The target is a RelE/StbE family addiction module toxin from Enterococcus.

Target sequence: MLNYRTTKRFDKDVKKLIKQGKPLEKLQTAMDLLINEEELGQEYKLHPLEPKNQIPKRWDMHIGGQSSDWVVIFYYEFEKNTIIFERTGSHSELFK

Starting minibinder: QEKKIKVGQMFQYMVEFLKKYSDPDEAAEAYDIFVELRDELIKSGIKEISPEEIVKRFEEMLKKKQ

In silico complex, binder last:
């Protein structure tokens, strides 16, 4: 089980999702899977975020299900046994 | 027995807490207070907190913003 933190950008991203009425339960479920180091189903399409040589290495996880562009961007601080949630929201919005 | 949660993991309790708000704008305002509470606990060095104490502090902070 990992410790976790959220960045200020993540916190702002979540506020936007709340104002949009997004189902935060999906975000909660995805975060729980990562924090508890549980096996991820293939539907989450977990992959390294480009550019793959960035420091820290960032990951992209798709959480919204059908027709959804909803992602969570995160990285690890392995020396502290911690996962850091950096961004969440529509992929097209986050990477404009 | 009283259950405590790690302050660094308060986000999961925030989801349950926000369910009482049907208006997205009210939920967003409550979320801001929740984030402020978490940040104050971290700054104070508090590592664990009970759900009861979360509610108590949240209500105090909400009243302060009126």
């Amino acid at each position: 089980m990992l410790n976790y933190r959220t960045t200020k950008r993540f916190d702002k991203d979540v506020k936007k999702l709340i104002k949009q009425g997004k189902p935060l339960e999906k975000l909660q479920t995805a975060m729980d899977l990562l924090i508890n180091e549980e096996e991820l189903g293939q539907e989450y399409k977990l992959h390294p975020l480009e550019p793959k040589n960035q420091i820290p290495k960032r990951w992209d996880m798709h959480i919204g299900g059908q027709s959804s562009d909803w992602v969570v961007i995160f990285y690890y601080e392995f020396e502290k046994n911690t996962i850091i949630f950096e961004r969440t929201g529509s992929h097209s919005e986050l990477f404009k | 027995q009283e259950k405590k949660i790690k302050v660094g993991q308060m986000f999961q309790y925030m989801v349950e807490f926000l369910k009482k708000y049907s208006d997205p704008d009210e939920a967003a305002e409550a979320y801001d207070i929740f984030v402020e509470l978490r940040d104050e606990l971290i700054k104070s060095g508090i590592k664990e907190i009970s759900p009861e104490e979360i509610v108590k502090r949240f209500e105090e902070m909400l009243k302060k913003k009126q």

All structures and binding outcomes here are computed predictions, not laboratory measurements.

## Variant 1

Q: What do Q9S, V15I and Y31R do to the starting binder?

A: Predicted affinity is far lower, with no reliable pose. Originally, binder Gln9 hydrogen-bonds to target Tyr4, Val15 meets target Leu24 and Gln28, and Tyr31 covers target Asp11, Val14, Lys15 and Ile18. Arginine may be unwelcome beside hydrophobic residues and a lysine.

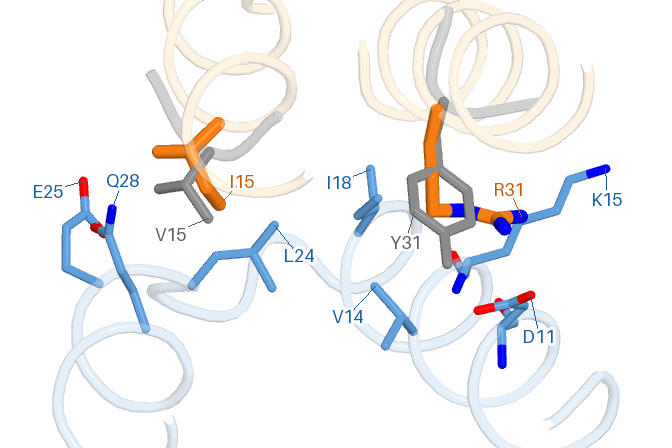
Y31R and V15I overlaid on the earlier pose, old side chains gray and new orange, with target residues including Val14, Ile18 and Leu24 blue. Here and below, any dashes link polar atoms that lie close in one sampled model; a bond that most other predictions lack is treated as absent in the text.

## Variant 2

Q: How do the substitutions Q9M, V15Y and A28Y fare?

A: They come out far behind in the prediction, and the binder's placement becomes uncertain. Its small Val15 normally fits against target Leu24 and Gln28, and its Ala28 against target Lys15 and Lys19. Tyrosines may be too bulky there.

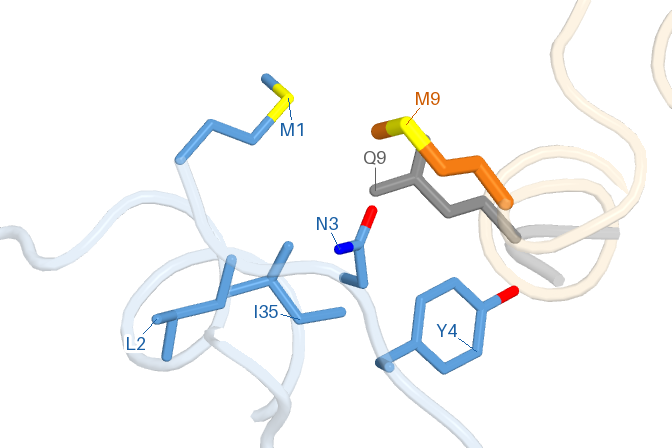
Q9M near target Met1, Asn3 and Tyr4.

## Variant 3

Q: What about Q9Y, E16T and R38Y?

A: Predicted affinity is about unchanged, so the starting design remains the current lead. In a shifted pose, binder Tyr9 leaves target Tyr4 for Met1 and Asn36, and binder Thr16 makes no lasting contact. Position 38 trades its bonds to target Thr6 and Asp11 for packing and a backbone hydrogen bond at Tyr4, perhaps an even exchange.

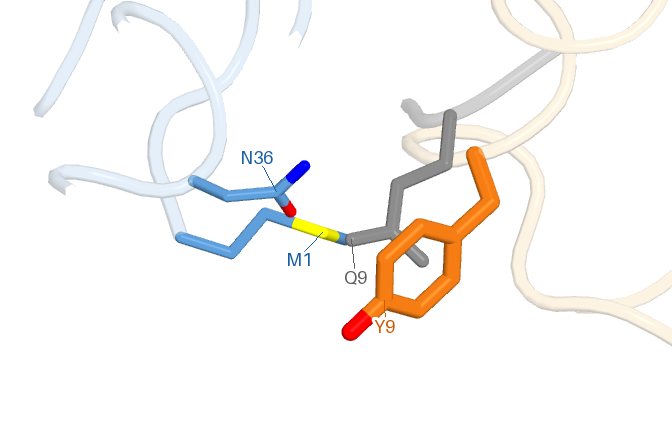
Q9Y beside target Met1 and Asn36, with the old binder overlaid on the new pose.

## Variant 4

Q: Do Q12H and P24F make a difference?

A: The prediction is roughly level, and neither is kept. The hydrogen bond from binder position 12 moves from target Asp32 to Gln28. Binder Phe24 reaches beyond target Lys19 to Gly21 and Gln20, so extra contact need not bring a gain.

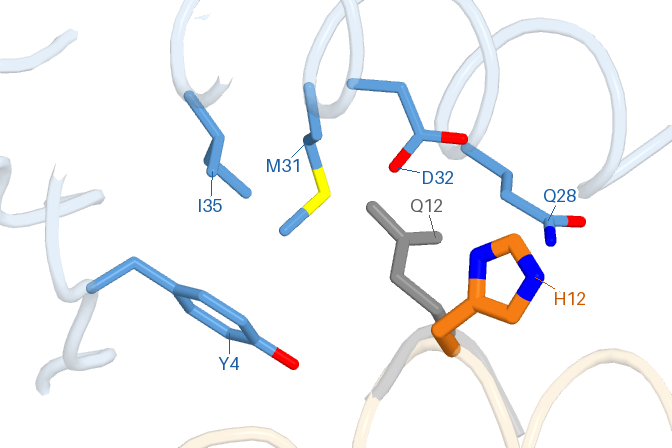
Q12H near target Gln28 and Asp32.

## Variant 5

Q: What follows from Y31I and D32Y in the binder's second helix?

A: The variant underperforms badly in silico and finds no convincing pose. It removes binder Tyr31's ring and hydrogen bond to the target's Asp11 backbone, along with binder Asp32's salt bridge to target Lys15. Either substitution could be responsible.

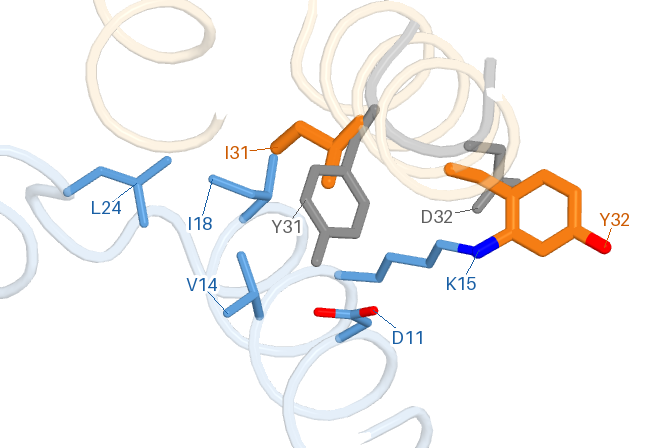
Y31I and D32Y near target Asp11, Val14, Lys15 and Ile18.

## Variant 6

Q: How does the binder respond to K19R, Y31F and D32P?

A: Predicted affinity is lower. Binder Arg19 gains a salt bridge to target Glu25, but Phe31, though still packed, lacks the hydroxyl that bonds to target Asp11. Binder Pro32 gives up the charge pairing with target Lys15 and may also strain its helix.

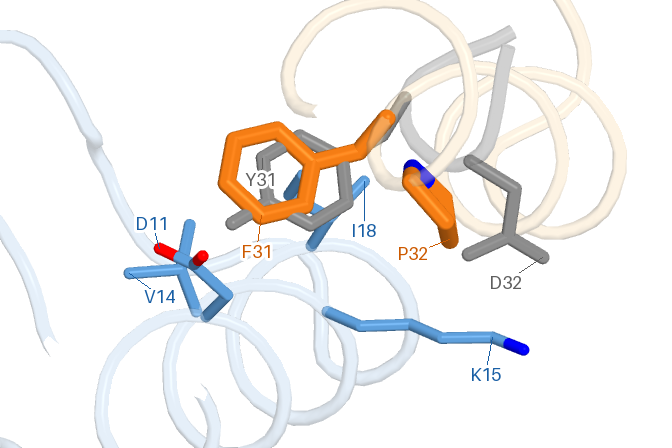
Y31F and D32P beside target Asp11, Lys15 and Ile18.

## Variant 7

Q: Where do F11M, P24D and A28H leave the design?

A: Far behind in the prediction, without a dependable pose. Binder Phe11 normally nestles among target Tyr4, Phe10, Val14, Leu27 and Met31, and flexible methionine may fill that hydrophobic site poorly. The other substitutions, both facing target Lys19, could contribute.

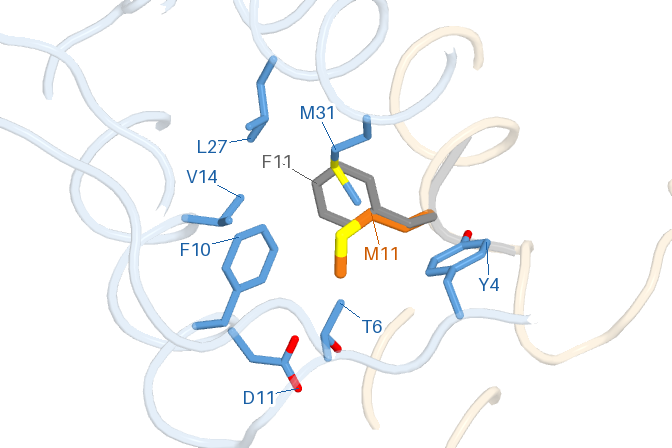
F11M overlaid on the earlier pose, among target Tyr4, Phe10, Leu27 and Met31.

## Variant 8

Q: What is the effect of K19R, P24A and D32L?

A: The variant underperforms in silico. Binder Ala24 still touches target Lys19, and binder Arg19 pairs with target Glu25. However, leucine cannot keep the salt bridge to target Lys15, and binder Gln9 loses hold of target Tyr4. These losses may outweigh the gains.

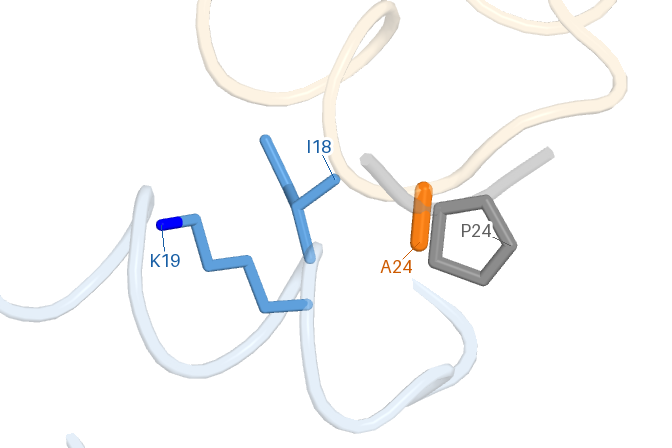
P24A beside target Ile18 and Lys19.

## Variant 9

Q: And Q12F, V15E and A28W?

A: Predicted affinity falls steeply, and no trustworthy pose emerges. Phenylalanine cannot reproduce binder Gln12's hydrogen bond to target Asp32, glutamate would put charge beside target Leu24, and tryptophan may crowd target Lys15 and Lys19.

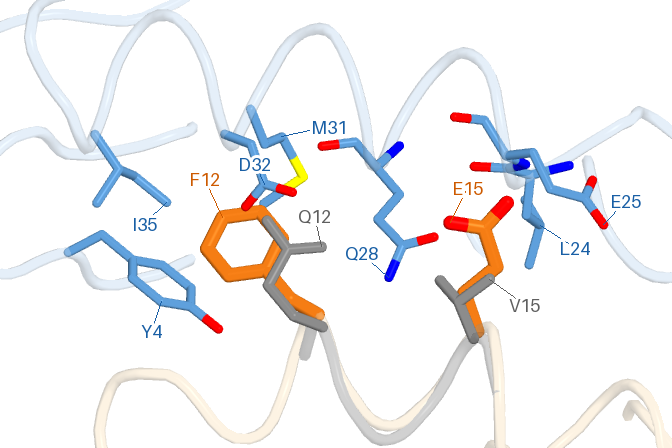
Q12F and V15E overlaid on the earlier pose, near target Leu24, Gln28 and Asp32.

## Variant 10

Q: What happens with K6E and R38P?

A: The variant about ties in silico and is set aside. Binder position 6 has little contact either way. Proline drops binder Arg38's bonds to target Thr6 and Asp11, but the pose shifts and binder Lys19 forms a salt bridge with target Glu25, possibly compensating.

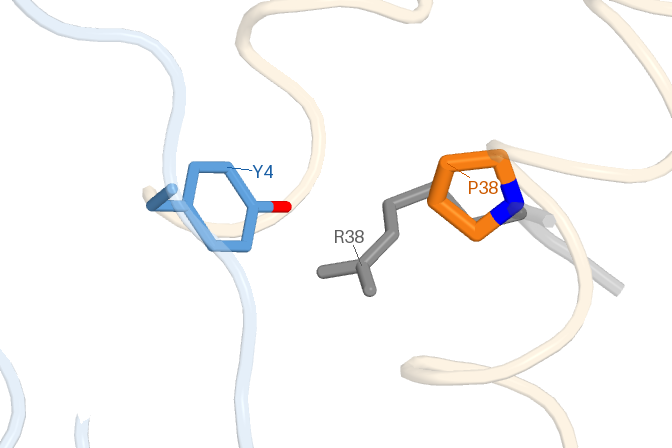
R38P near target Tyr4, with the old binder overlaid on the new pose.

## Variant 11

Q: How do G8S, F11W and D32I compare with the current lead?

A: They trail far behind in the prediction, leaving the pose unresolved. Tryptophan may overfill binder Phe11's site, while isoleucine cannot pair with the charge of target Lys15. Serine replaces a loop glycine that only grazes target Tyr4.

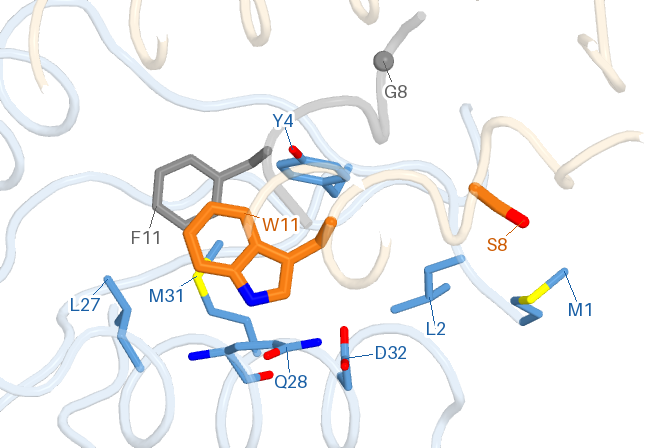
F11W and G8S near target Tyr4, Leu27 and Met31.

## Variant 12

Q: What do P24N and D32E bring?

A: Predicted affinity is higher, and this becomes the current lead. Binder Asn24 still rests on target Lys19, and Glu32 preserves the salt bridge to target Lys15. Elsewhere, binder Lys19 pairs with target Glu25 and binder Val35 reaches target Asp11. A subtle resettling may help, but neither substitution can be credited alone.

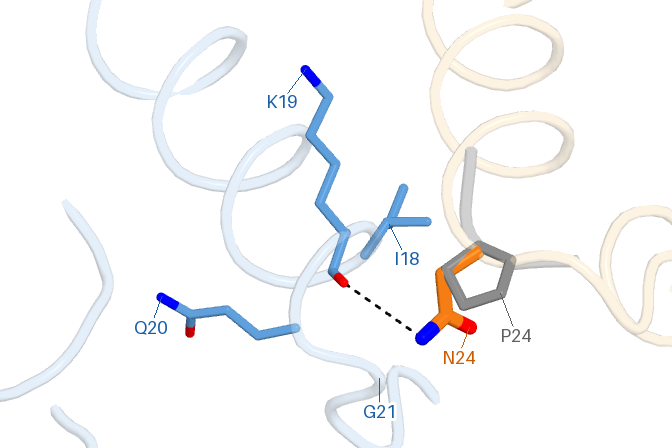
P24N beside target Ile18, Lys19 and Gln20.

## Variant 13

Q: How does the current lead take V7L, Y31S and R38G?

A: The variant underperforms heavily in silico, with no credible pose. Binder Val7 has no regular target contact, and variants 3 and 10 tolerate replacing binder Arg38. Suspicion therefore falls on Y31S, as serine is too small to cover target Val14 and Ile18.

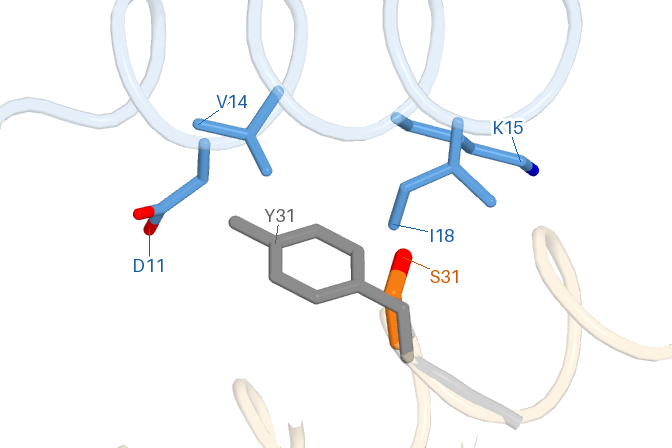
Y31S overlaid on the earlier pose, near target Asp11, Val14 and Ile18.

## Variant 14

Q: What comes of A28V and R38K?

A: Predicted affinity is much lower. Binder Val28 touches target Lys15, Ile18 and Lys19, as alanine does, while binder Lys38 exchanges bonds to target Thr6 and Asp11 for contact with Tyr4. Since those bonds are dispensable in other variants, the contacts do not explain so large a drop; valine's branched bulk may matter.

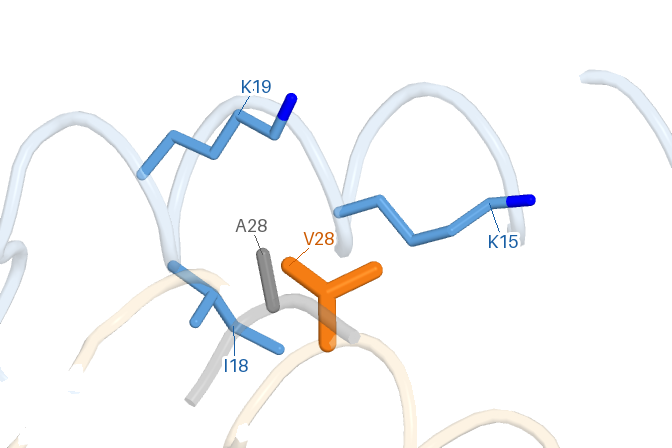
A28V against target Lys15, Ile18 and Lys19.

## Variant 15

Q: Where do Q12A and V35K land?

A: They come out ahead in the prediction and are carried forward. Binder Ala12 maintains contact with target Gln28, while Lys35 adds a salt bridge to target Asp11, which valine merely touches. That charge match is a plausible cause, though binder Tyr31 and Arg38 also rearrange their hydrogen bonds.

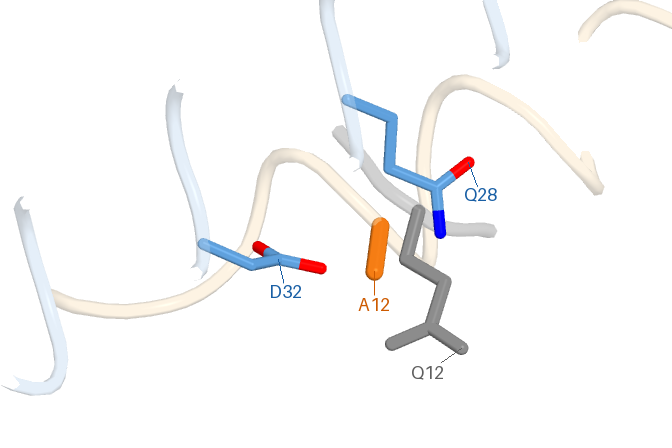
Q12A near target Gln28 and Asp32.

## Variant 16

Q: What about M10S and F11Y in the binder's first helix?

A: Predicted affinity drops sharply. Binder Tyr11 keeps phenylalanine's contacts with target Tyr4, Leu27, Gln28 and Met31, and position 10 still only brushes target Tyr4, so the contacts offer little explanation. Burying a hydroxyl may be costly, or serine may weaken the helix.

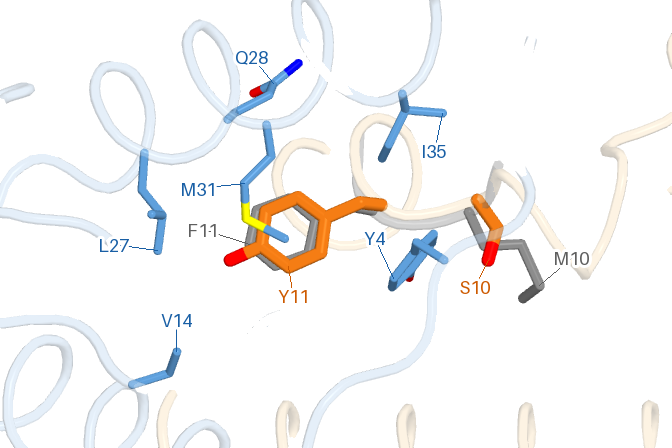
F11Y and M10S near target Tyr4, Leu27 and Met31.

## Variant 17

Q: How do G8A, N24P and K35V perform?

A: They come out behind in the prediction. Binder Ala8 loses glycine's backbone hydrogen bond with target Tyr4, and binder Phe11 also parts from that residue. Binder Pro24 still meets target Lys19, but Val35 forfeits the salt bridge to target Asp11, consistent with lysine being useful there.

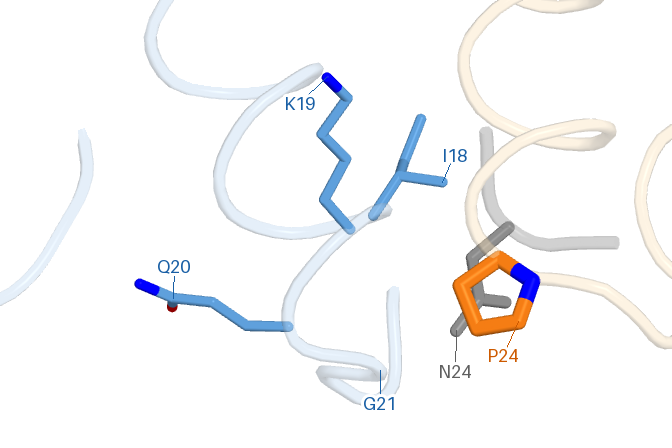
N24P beside target Ile18, Lys19 and Gln20.

## Variant 18

Q: What results from G8P, D23S and F34L?

A: The variant outperforms the current lead in silico and replaces it. Binder Pro8 swaps the backbone bond with target Tyr4 for packing against Met1 and Asn3, and may stiffen its loop. Binder Asn24 gains a hydrogen bond to the target's Lys19 backbone. Positions 23 and 34 make no sustained target contact before or after, so any contribution is probably indirect.

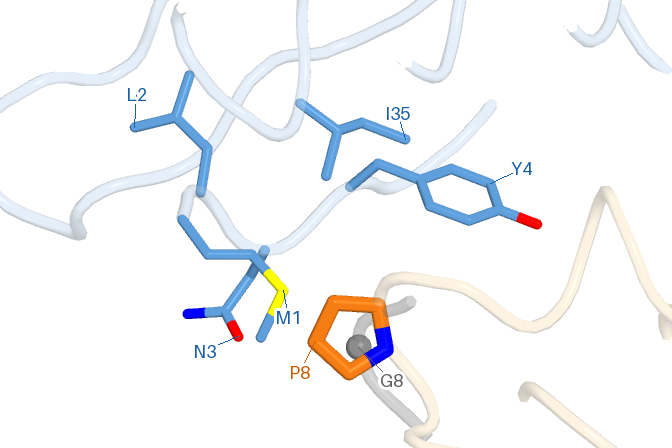
G8P near target Met1, Asn3 and Tyr4.

## What the target wants

Variant 18 is the best design overall, with far higher predicted affinity than the start. It carries G8P, Q12A, D23S, P24N, D32E, F34L and V35K.

Final sequence: QEKKIKVPQMFAYMVEFLKKYSSNDEAAEAYEILKELRDELIKSGIKEISPEEIVKRFEEMLKKKQ

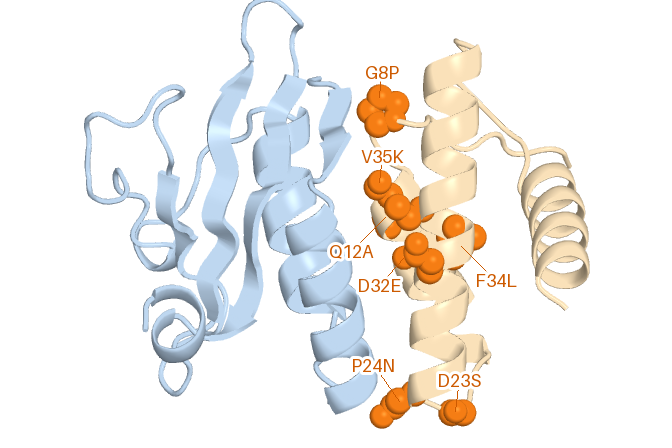
The final complex, with the target pale blue, the binder pale orange and side chains that differ from the start as orange spheres.

The predictions favor aromatic anchors on the binder: Phe11 against target Tyr4, Leu27, Gln28 and Met31, and Tyr31 across target Val14 and Ile18 with a hydrogen bond to Asp11. Every variant replacing either falls behind, though always alongside other substitutions. Compact side chains also appear preferred at binder Val15 and Ala28.

Around this core, the favored design matches charges. Binder Lys35 pairs with target Asp11, and binder Lys19 with target Glu25. Acidic binder residues flank target Lys15, with Glu29 making the final salt bridge and Glu32 packing alongside. Binder Pro8 and Asn24 appear to suit the edges, while positions 12 and 38 accept several side chains.

The predictions argue against changing either aromatic anchor, enlarging binder positions 15 or 28, or removing the negative charge at binder position 32.